Mutations in a nanobody designed against a Vibrio phage baseplate protein

Target, a phage baseplate protein from Vibrio: MIGVDPDTGRMLKGLSLALSQASRALATPLGTKEKDRNYGSQVPDTLGEPASPHGRMILINRIFRTFRNPNNGLQQLKAKKVTALIVGTGYHTSVKVEYKGSEYEVQV

Starting nanobody, numbered sequentially along the chain: QVQLQESGGGLVQAGGSLRLSCAASGNTSIIDLMGWYRQAPGKEREFVAGIHARLTVYADSVKGRFTISRDNAKNTVYLQMNSLKPEDTAVYYCAAASQRLDRSYWGQGTQVTVSS

In silico complex, binder last:
Amino acid sequence: MIGVDPDTGRMLKGLSLALSQASRALATPLGTKEKDRNYGSQVPDTLGEPASPHGRMILINRIFRTFRNPNNGLQQLKAKKVTALIVGTGYHTSVKVEYKGSEYEVQV
Amino acid sequence: QVQLQESGGGLVQAGGSLRLSCAASGNTSIIDLMGWYRQAPGKEREFVAGIHARLTVYADSVKGRFTISRDNAKNTVYLQMNSLKPEDTAVYYCAAASQRLDRSYWGQGTQVTVSS
């Protein structure tokens, strides 16, 4: 292998950090972080009930709000589209994000 | 110290399937993101797929055709590549990142060739 381009290494580390921040925010119920009650998401609340067409609409909106909440620090992952499909009693959810000029499909 | 070893590359006809494996050894507890990049002749190395905690992430060009998975007991990540196309021909590199050490780690690469 010819040596790793320094920009590629920085991109990998940056993506890793962004995904860590997204994973933590999505998994943390809003209002439960003692020193930052505006941190987190309402996504866990939605996933506690069986999937439905109404719940799908709520889930999509809550995922968008999680990425747009400035207290979550996810501005570098620009959410472009959220897709949620009802599968059995749950959902298959993905988010199209733009990160540093490239688009990615993140399955939640 | 983290070491990554790829396997599973080879020659396959278009429309076929191939599964790549990447085994991590050493201090694997520091790894946050593990995944795959690829580099075709004359092109820049590009992200293919990655797995971080419960999140999986794919480049648009491979979504729906490639699936990344992890076997934590073996510290191994897999890339299942289906519906392969000639444009998927590249050297595939396993990659990992650690937030705590602010480091990236790379394998030596495995060749995937898709003939038309």

All structures and effects described here come from computational prediction, and none has been confirmed by experiment.

1. The first candidate changes H to L at position 52 (CDR2) and A to Y at position 97 (CDR3). H52 touches target L19 and hydrogen-bonds to S20, while A97 touches target L12 and K13. The modelled interaction gets stronger, and this becomes the parent. L52 gives up the hydrogen bond, but both new residues reach target S16. Fuller coverage of this helix may explain the gain, though neither mutation is isolated.

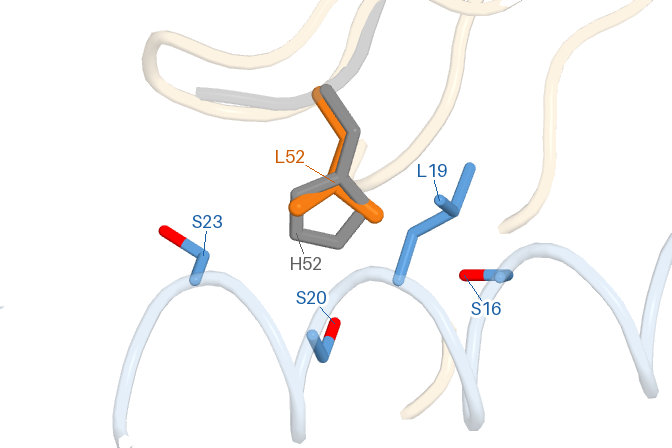
H to L at position 52 beside target S16, L19, S20 and S23, with the old side chain gray, the new one orange and target residues blue. These views use one predicted model apiece and draw its polar contacts as dashes; the description keeps to bonds found in a majority of the models.

2. Next come D to E at position 32 (CDR1), which grazes target S16, and Y to H at position 97, which lies against target L12, K13 and S16. The modelled interaction is essentially unchanged, so the parent stays. Both positions keep their contacts, suggesting that a smaller ring can serve at 97.

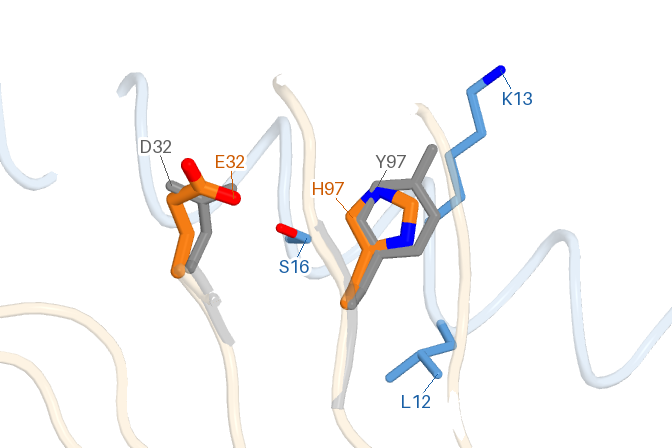
Y to H at position 97 and D to E at position 32, with target L12, K13 and S16.

3. This candidate has L to P at position 33 (CDR1) and L to A at position 52. L33 contacts target L12, L15 and S16, and L52 contacts target S16, L19 and S20. The modelled interaction gets much weaker, with no reliable binding pose. Both mutations remove nonpolar bulk from the helix face, and proline may also distort the binder's backbone.

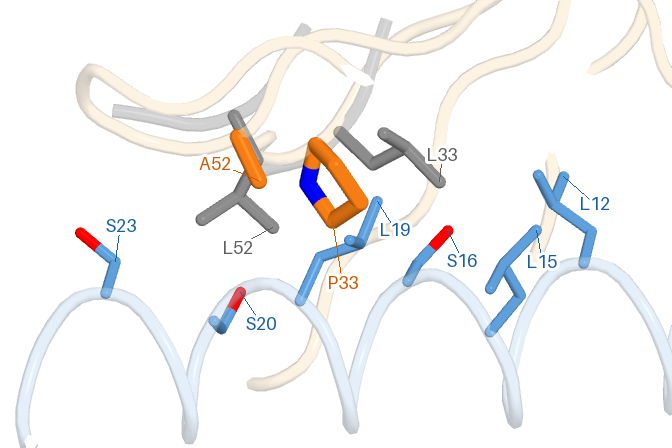
L to A at position 52 and L to P at position 33, with target L12, L15, S16, L19, S20 and S23.

4. The mutations are D to N at position 32 and A to W at position 96 (CDR3), where the old residues only brush target S16 and L12, respectively. A much weaker modelled interaction results. The new residues remain marginal, while binder L33 loses target L15 and binder Y37 loses its hydrogen bond to the L12 backbone. Tryptophan might crowd the binder itself, but the contacts give no clear cause.

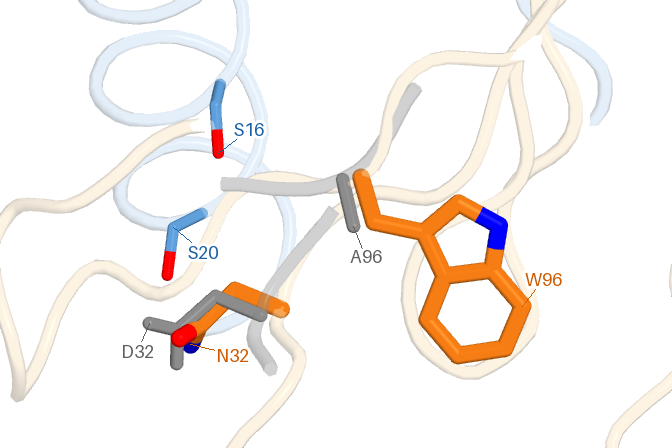
D to N at position 32 and A to W at position 96, with target S16 and S20.

5. Here L to T at position 52 joins Y to Q at position 97, replacing residues that together cover target L12, K13, S16, L19 and S20. The modelled interaction weakens sharply. T52 just reaches target S23, Q97 keeps only S16, and binder L33 loses target L12 and L15. Thinner packing along the helix is a plausible cause, which cannot be assigned to either mutation alone.

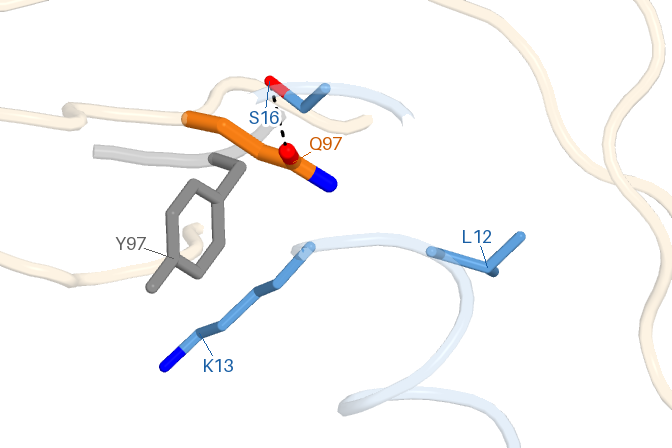
Y to Q at position 97, with target L12, K13 and S16.

6. Y to Q at position 97, over target L12, K13 and S16, now accompanies Y to L at position 58 (CDR2). Y58 pairs with the backbone of target E105 and rests against Q107. The modelled interaction is far weaker than the parent's. Q97 keeps its neighbours and L58 its backbone bond, but the Q107 contact goes, and binder L33 again loses target L12 and L15. Glutamine at 97 is the shared suspect, perhaps supporting nearby packing poorly in this pose.

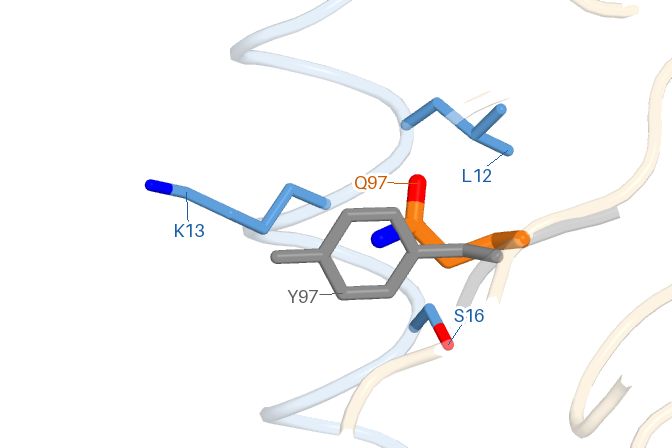
Y to Q at position 97 beside target L12, K13 and S16.

7. This candidate combines L to S at position 33 with Y to F at position 97. Both old residues touch target L12 and S16, with L33 also on L15 and Y97 on K13. The modelled interaction gets much weaker. S33 hydrogen-bonds to target S16, but neither new residue contacts L12. A small polar side chain probably cannot replace leucine against the target's leucines.

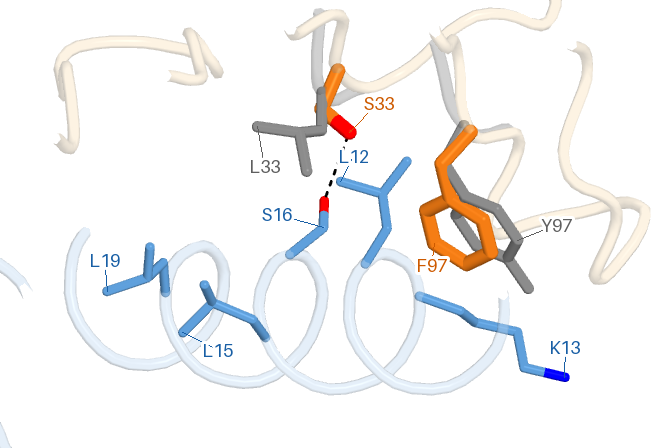
Y to F at position 97 and L to S at position 33, with target L12, K13, L15, S16 and L19.

8. The mutations are L to D at position 55 (CDR2) and A to L at position 95 (CDR3). L55 sits among target L19, A22, S23 and V108, and A95 touches target L12. The modelled interaction becomes far weaker, and no dependable pose emerges. Burying a carboxylate in this largely nonpolar site is likely costly, although crowding by binder L95 could contribute.

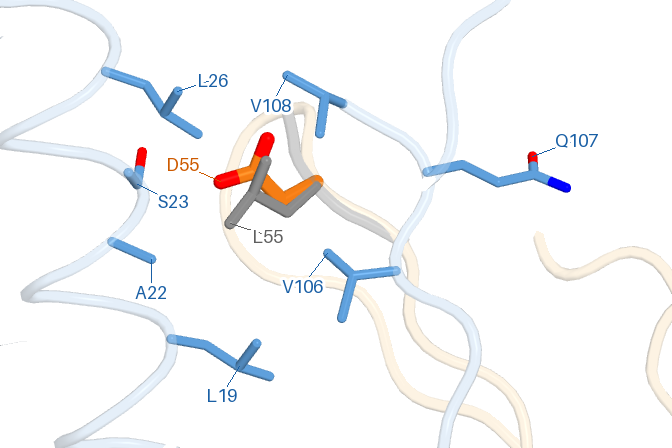
L to D at position 55, overlaid on the parent's pose, with target L19, A22, S23, L26 and V106 to V108.

9. L to F at position 33 is paired with S to D at position 104 (CDR3). L33 lies on target L12, L15 and S16, whereas S104 hardly reaches target L12. Little changes in the modelled interaction, and the parent is kept. F33 trades target L15 for L19, D104 stays peripheral, and binder Y37 and Q99 lose hydrogen bonds. Position 33 appears to accept a larger nonpolar residue.

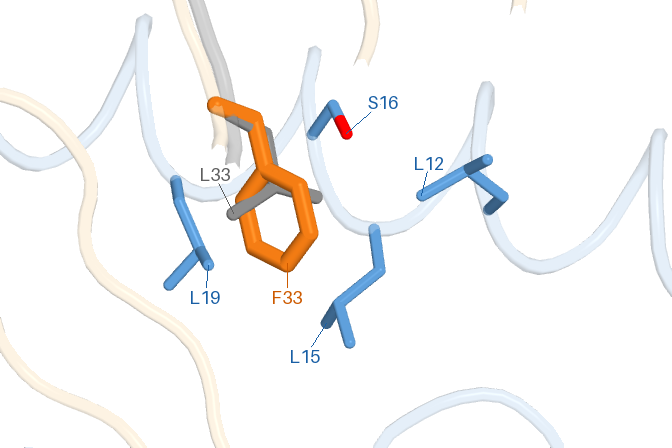
L to F at position 33, with target L12, L15, S16 and L19.

10. Two CDR2 neighbours change, T to K at position 56 and V to A at position 57. T56 hydrogen-bonds to target Q107 through backbone and side chain, and V57 contacts target L19, Y104 and V106. The modelled interaction holds steady, leaving the parent in place. K56 keeps only the backbone bond, and A57 only target L19. Strand pairing, which depends little on side chains, may cushion these losses.

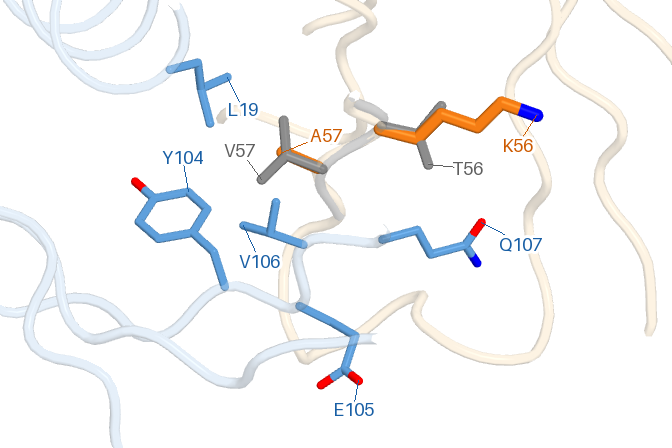
V to A at position 57 and T to K at position 56, with target L19 and Y104 to Q107.

11. T to K at position 56, opposite target Q107, now comes with S to M at position 104, which skims target L12. The modelled interaction gets stronger, and both mutations pass into the new parent. K56 retains the backbone bond, and M104 packs against target K13. The interface also shifts: binder L33 moves from target L12 and L15 to L19, while binder Y37 and E44 hydrogen-bond to target S16 and T8, respectively. Methionine against the lysine's hydrocarbon stem may help, but its effect is not isolated.

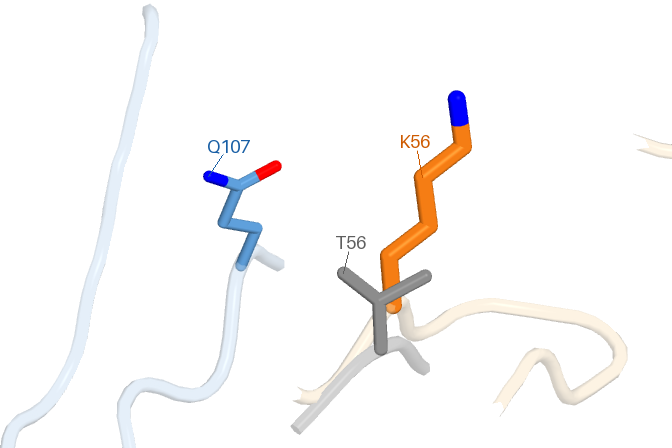
T to K at position 56, with target Q107.

12. The candidate carries L to R at position 52 and Y to N at position 97. In this parent, L52 touches target L19, S20 and S23, and Y97 touches target K13, S16, L17 and S20. The modelled interaction is about equal, so neither mutation is kept. R52 hydrogen-bonds to target S23 but approaches the like-charged R24, and N97 bonds to target S16 and S20. Bonds to these serines may offset lost packing, so a ring at 97 seems dispensable here.

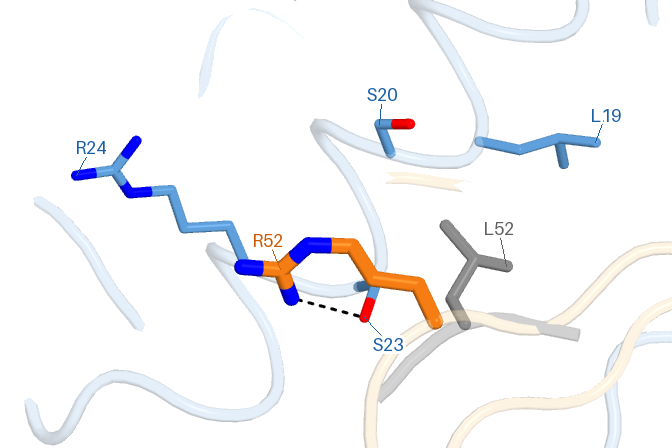
L to R at position 52, with target L19, S20, S23 and R24.

13. Next are L to H at position 33 and L to E at position 55. L33 contacts target S16 and L19, and L55 nestles among target A22, S23, L26, V106 and V108. The modelled interaction weakens greatly, with no trustworthy pose. As in candidate 8, an acid in the nonpolar site around 55 is a likely cause, though the more polar H33 may share responsibility.

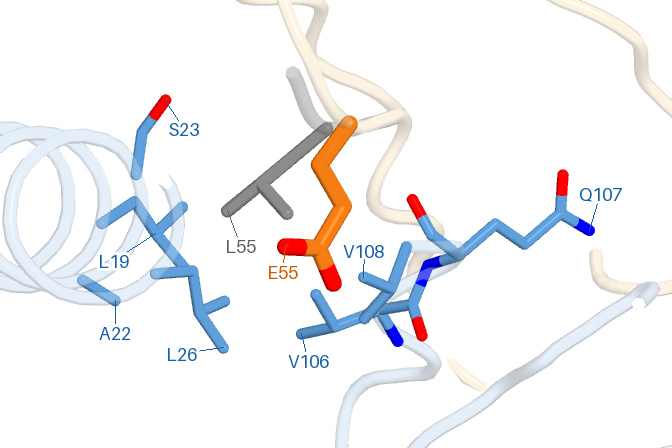
L to E at position 55, overlaid on the parent's pose, with target L19, A22, S23, L26 and V106 to V108.

14. This candidate has A to S at position 59 (CDR2) and D to S at position 102 (CDR3). A59 lightly touches target E103 and Y104, while D102 forms a salt bridge and a backbone hydrogen bond with target K13. No real change appears in the modelled interaction, and the parent stands. S59 meets target Y104, and S102 keeps only the backbone bond, suggesting that the salt bridge adds little.

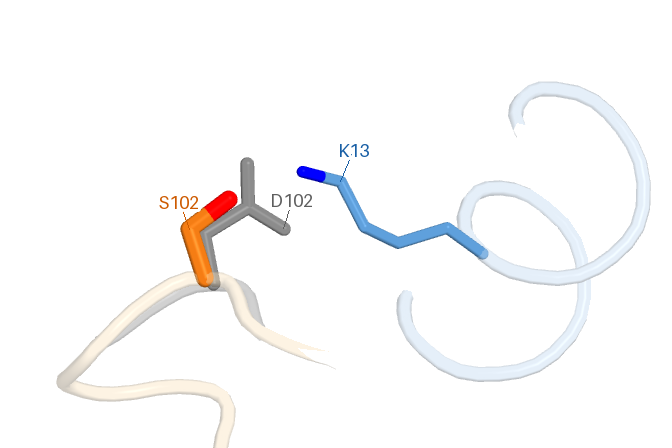
D to S at position 102, with target K13.

15. The same sites take A to K at position 59, near target E103 and Y104, and D to Q at position 102, the partner of target K13. Again the modelled interaction is level with the parent's, and neither mutation is retained. K59 contacts target Y104, and Q102 preserves the backbone bond without the salt bridge. Both positions seem tolerant of size and charge.

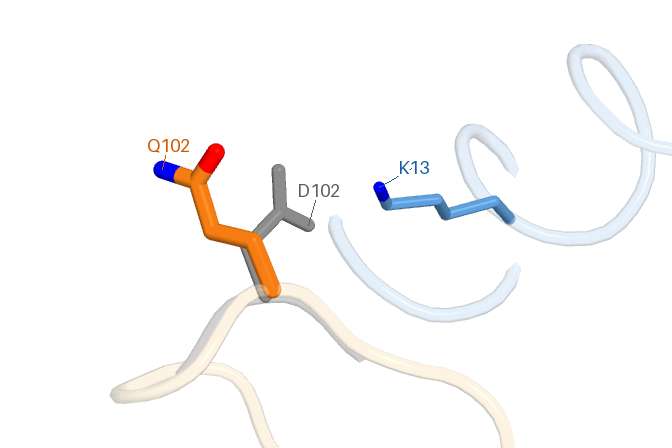
D to Q at position 102, with target K13.

16. L to T at position 52 is combined with R to F at position 54 (CDR2). L52 lies on target L19, S20 and S23, and R54 touches only target A27. The modelled interaction strengthens, making this the parent. T52 hydrogen-bonds to target S23, and F54 covers target L26, A27 and V108, a nonpolar patch that plausibly suits a ring better than a charge. The two effects are not separated, but the contrast with candidate 5 suggests that threonine's value depends on its context.

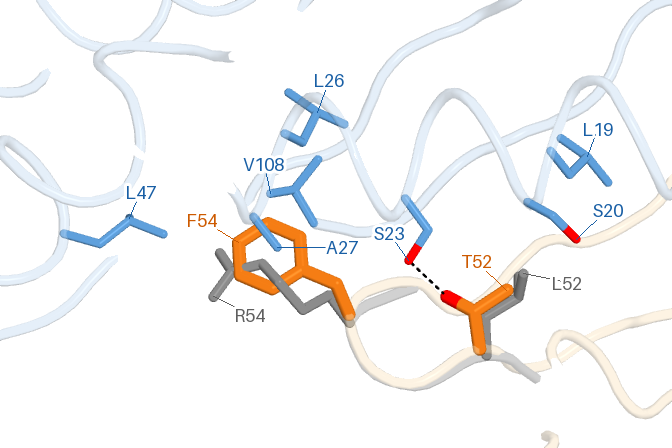
R to F at position 54 and L to T at position 52, with target L19, S20, S23, L26, A27, L47 and V108.

17. The mutations are Y to K at position 58 and Q to E at position 99 (CDR3). Y58 pairs with the target E105 backbone and touches Q107, while Q99 touches target L17 and hydrogen-bonds to R24. The modelled interaction stays about the same, and the parent remains. E99 forms a salt bridge with target R24, and K58 keeps the backbone bond but loses Q107. These changes may cancel, or each may matter little.

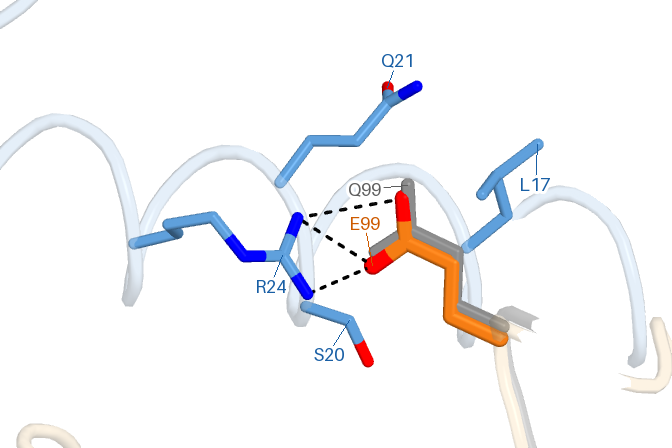
Q to E at position 99, with target L17, S20, Q21 and R24.

18. L to I at position 33, against target L19, accompanies Y to H at position 58, against target E105 and Q107. The modelled interaction shows no clear shift, so the parent is retained. I33 touches target S16 as well as L19, and H58 loses Q107 but keeps the backbone bond. Preserved nonpolar packing and strand pairing probably account for the tolerance.

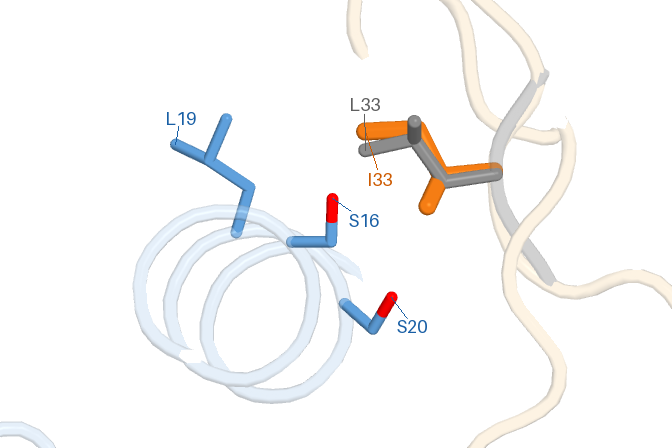
L to I at position 33, with target S16, L19 and S20.

Candidate 16 is the best design overall, with a confidently predicted interface and a much stronger modelled interaction than the starting nanobody. It differs from the start by T52, F54, K56, Y97 and M104.

Final sequence: QVQLQESGGGLVQAGGSLRLSCAASGNTSIIDLMGWYRQAPGKEREFVAGITAFLKVYADSVKGRFTISRDNAKNTVYLQMNSLKPEDTAVYYCAAYSQRLDRMYWGQGTQVTVSS

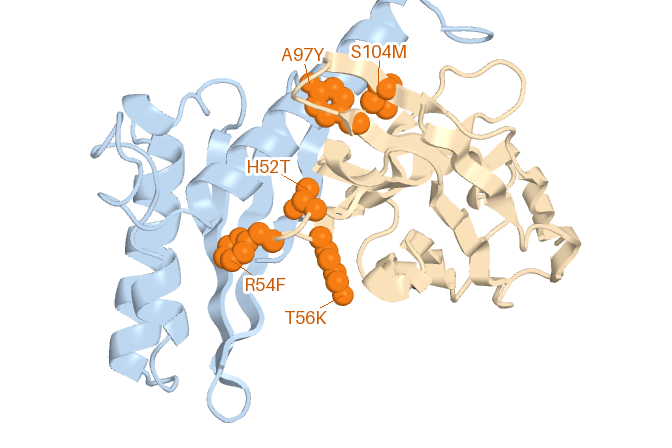
The final complex, with the target pale blue, the binder pale orange and side chains that differ from the start as orange spheres.

The predictions favor a binder that covers the target helix from L12 to A27 and pairs with the neighbouring strand. Binder positions 56, 58 and 60 bond through their backbones to target Q107, E105 and E103, and the side chains at 56 and 58 can vary. Nonpolar residues are favored at binder 33 (L, I or F) near target L19, and at 54 (F) and 55 (L) around target L26 and V108. Framework Y37, F47 and W106, never varied, cover target L12, L15 and Y104.

Binder 52 and 97 can either pack on the helix or hydrogen-bond to its serines, with T and Y in the best design, while M104 lies against target K13. Salt bridges from binder 99 or 102 show no clear predicted benefit. The predictions argue against acids at 55, proline or polar residues at 33, and glutamine at 97, and more tentatively against alanine at 52 and added bulk at 95 or 96. Because mutations always come in pairs, each of these preferences is an inference.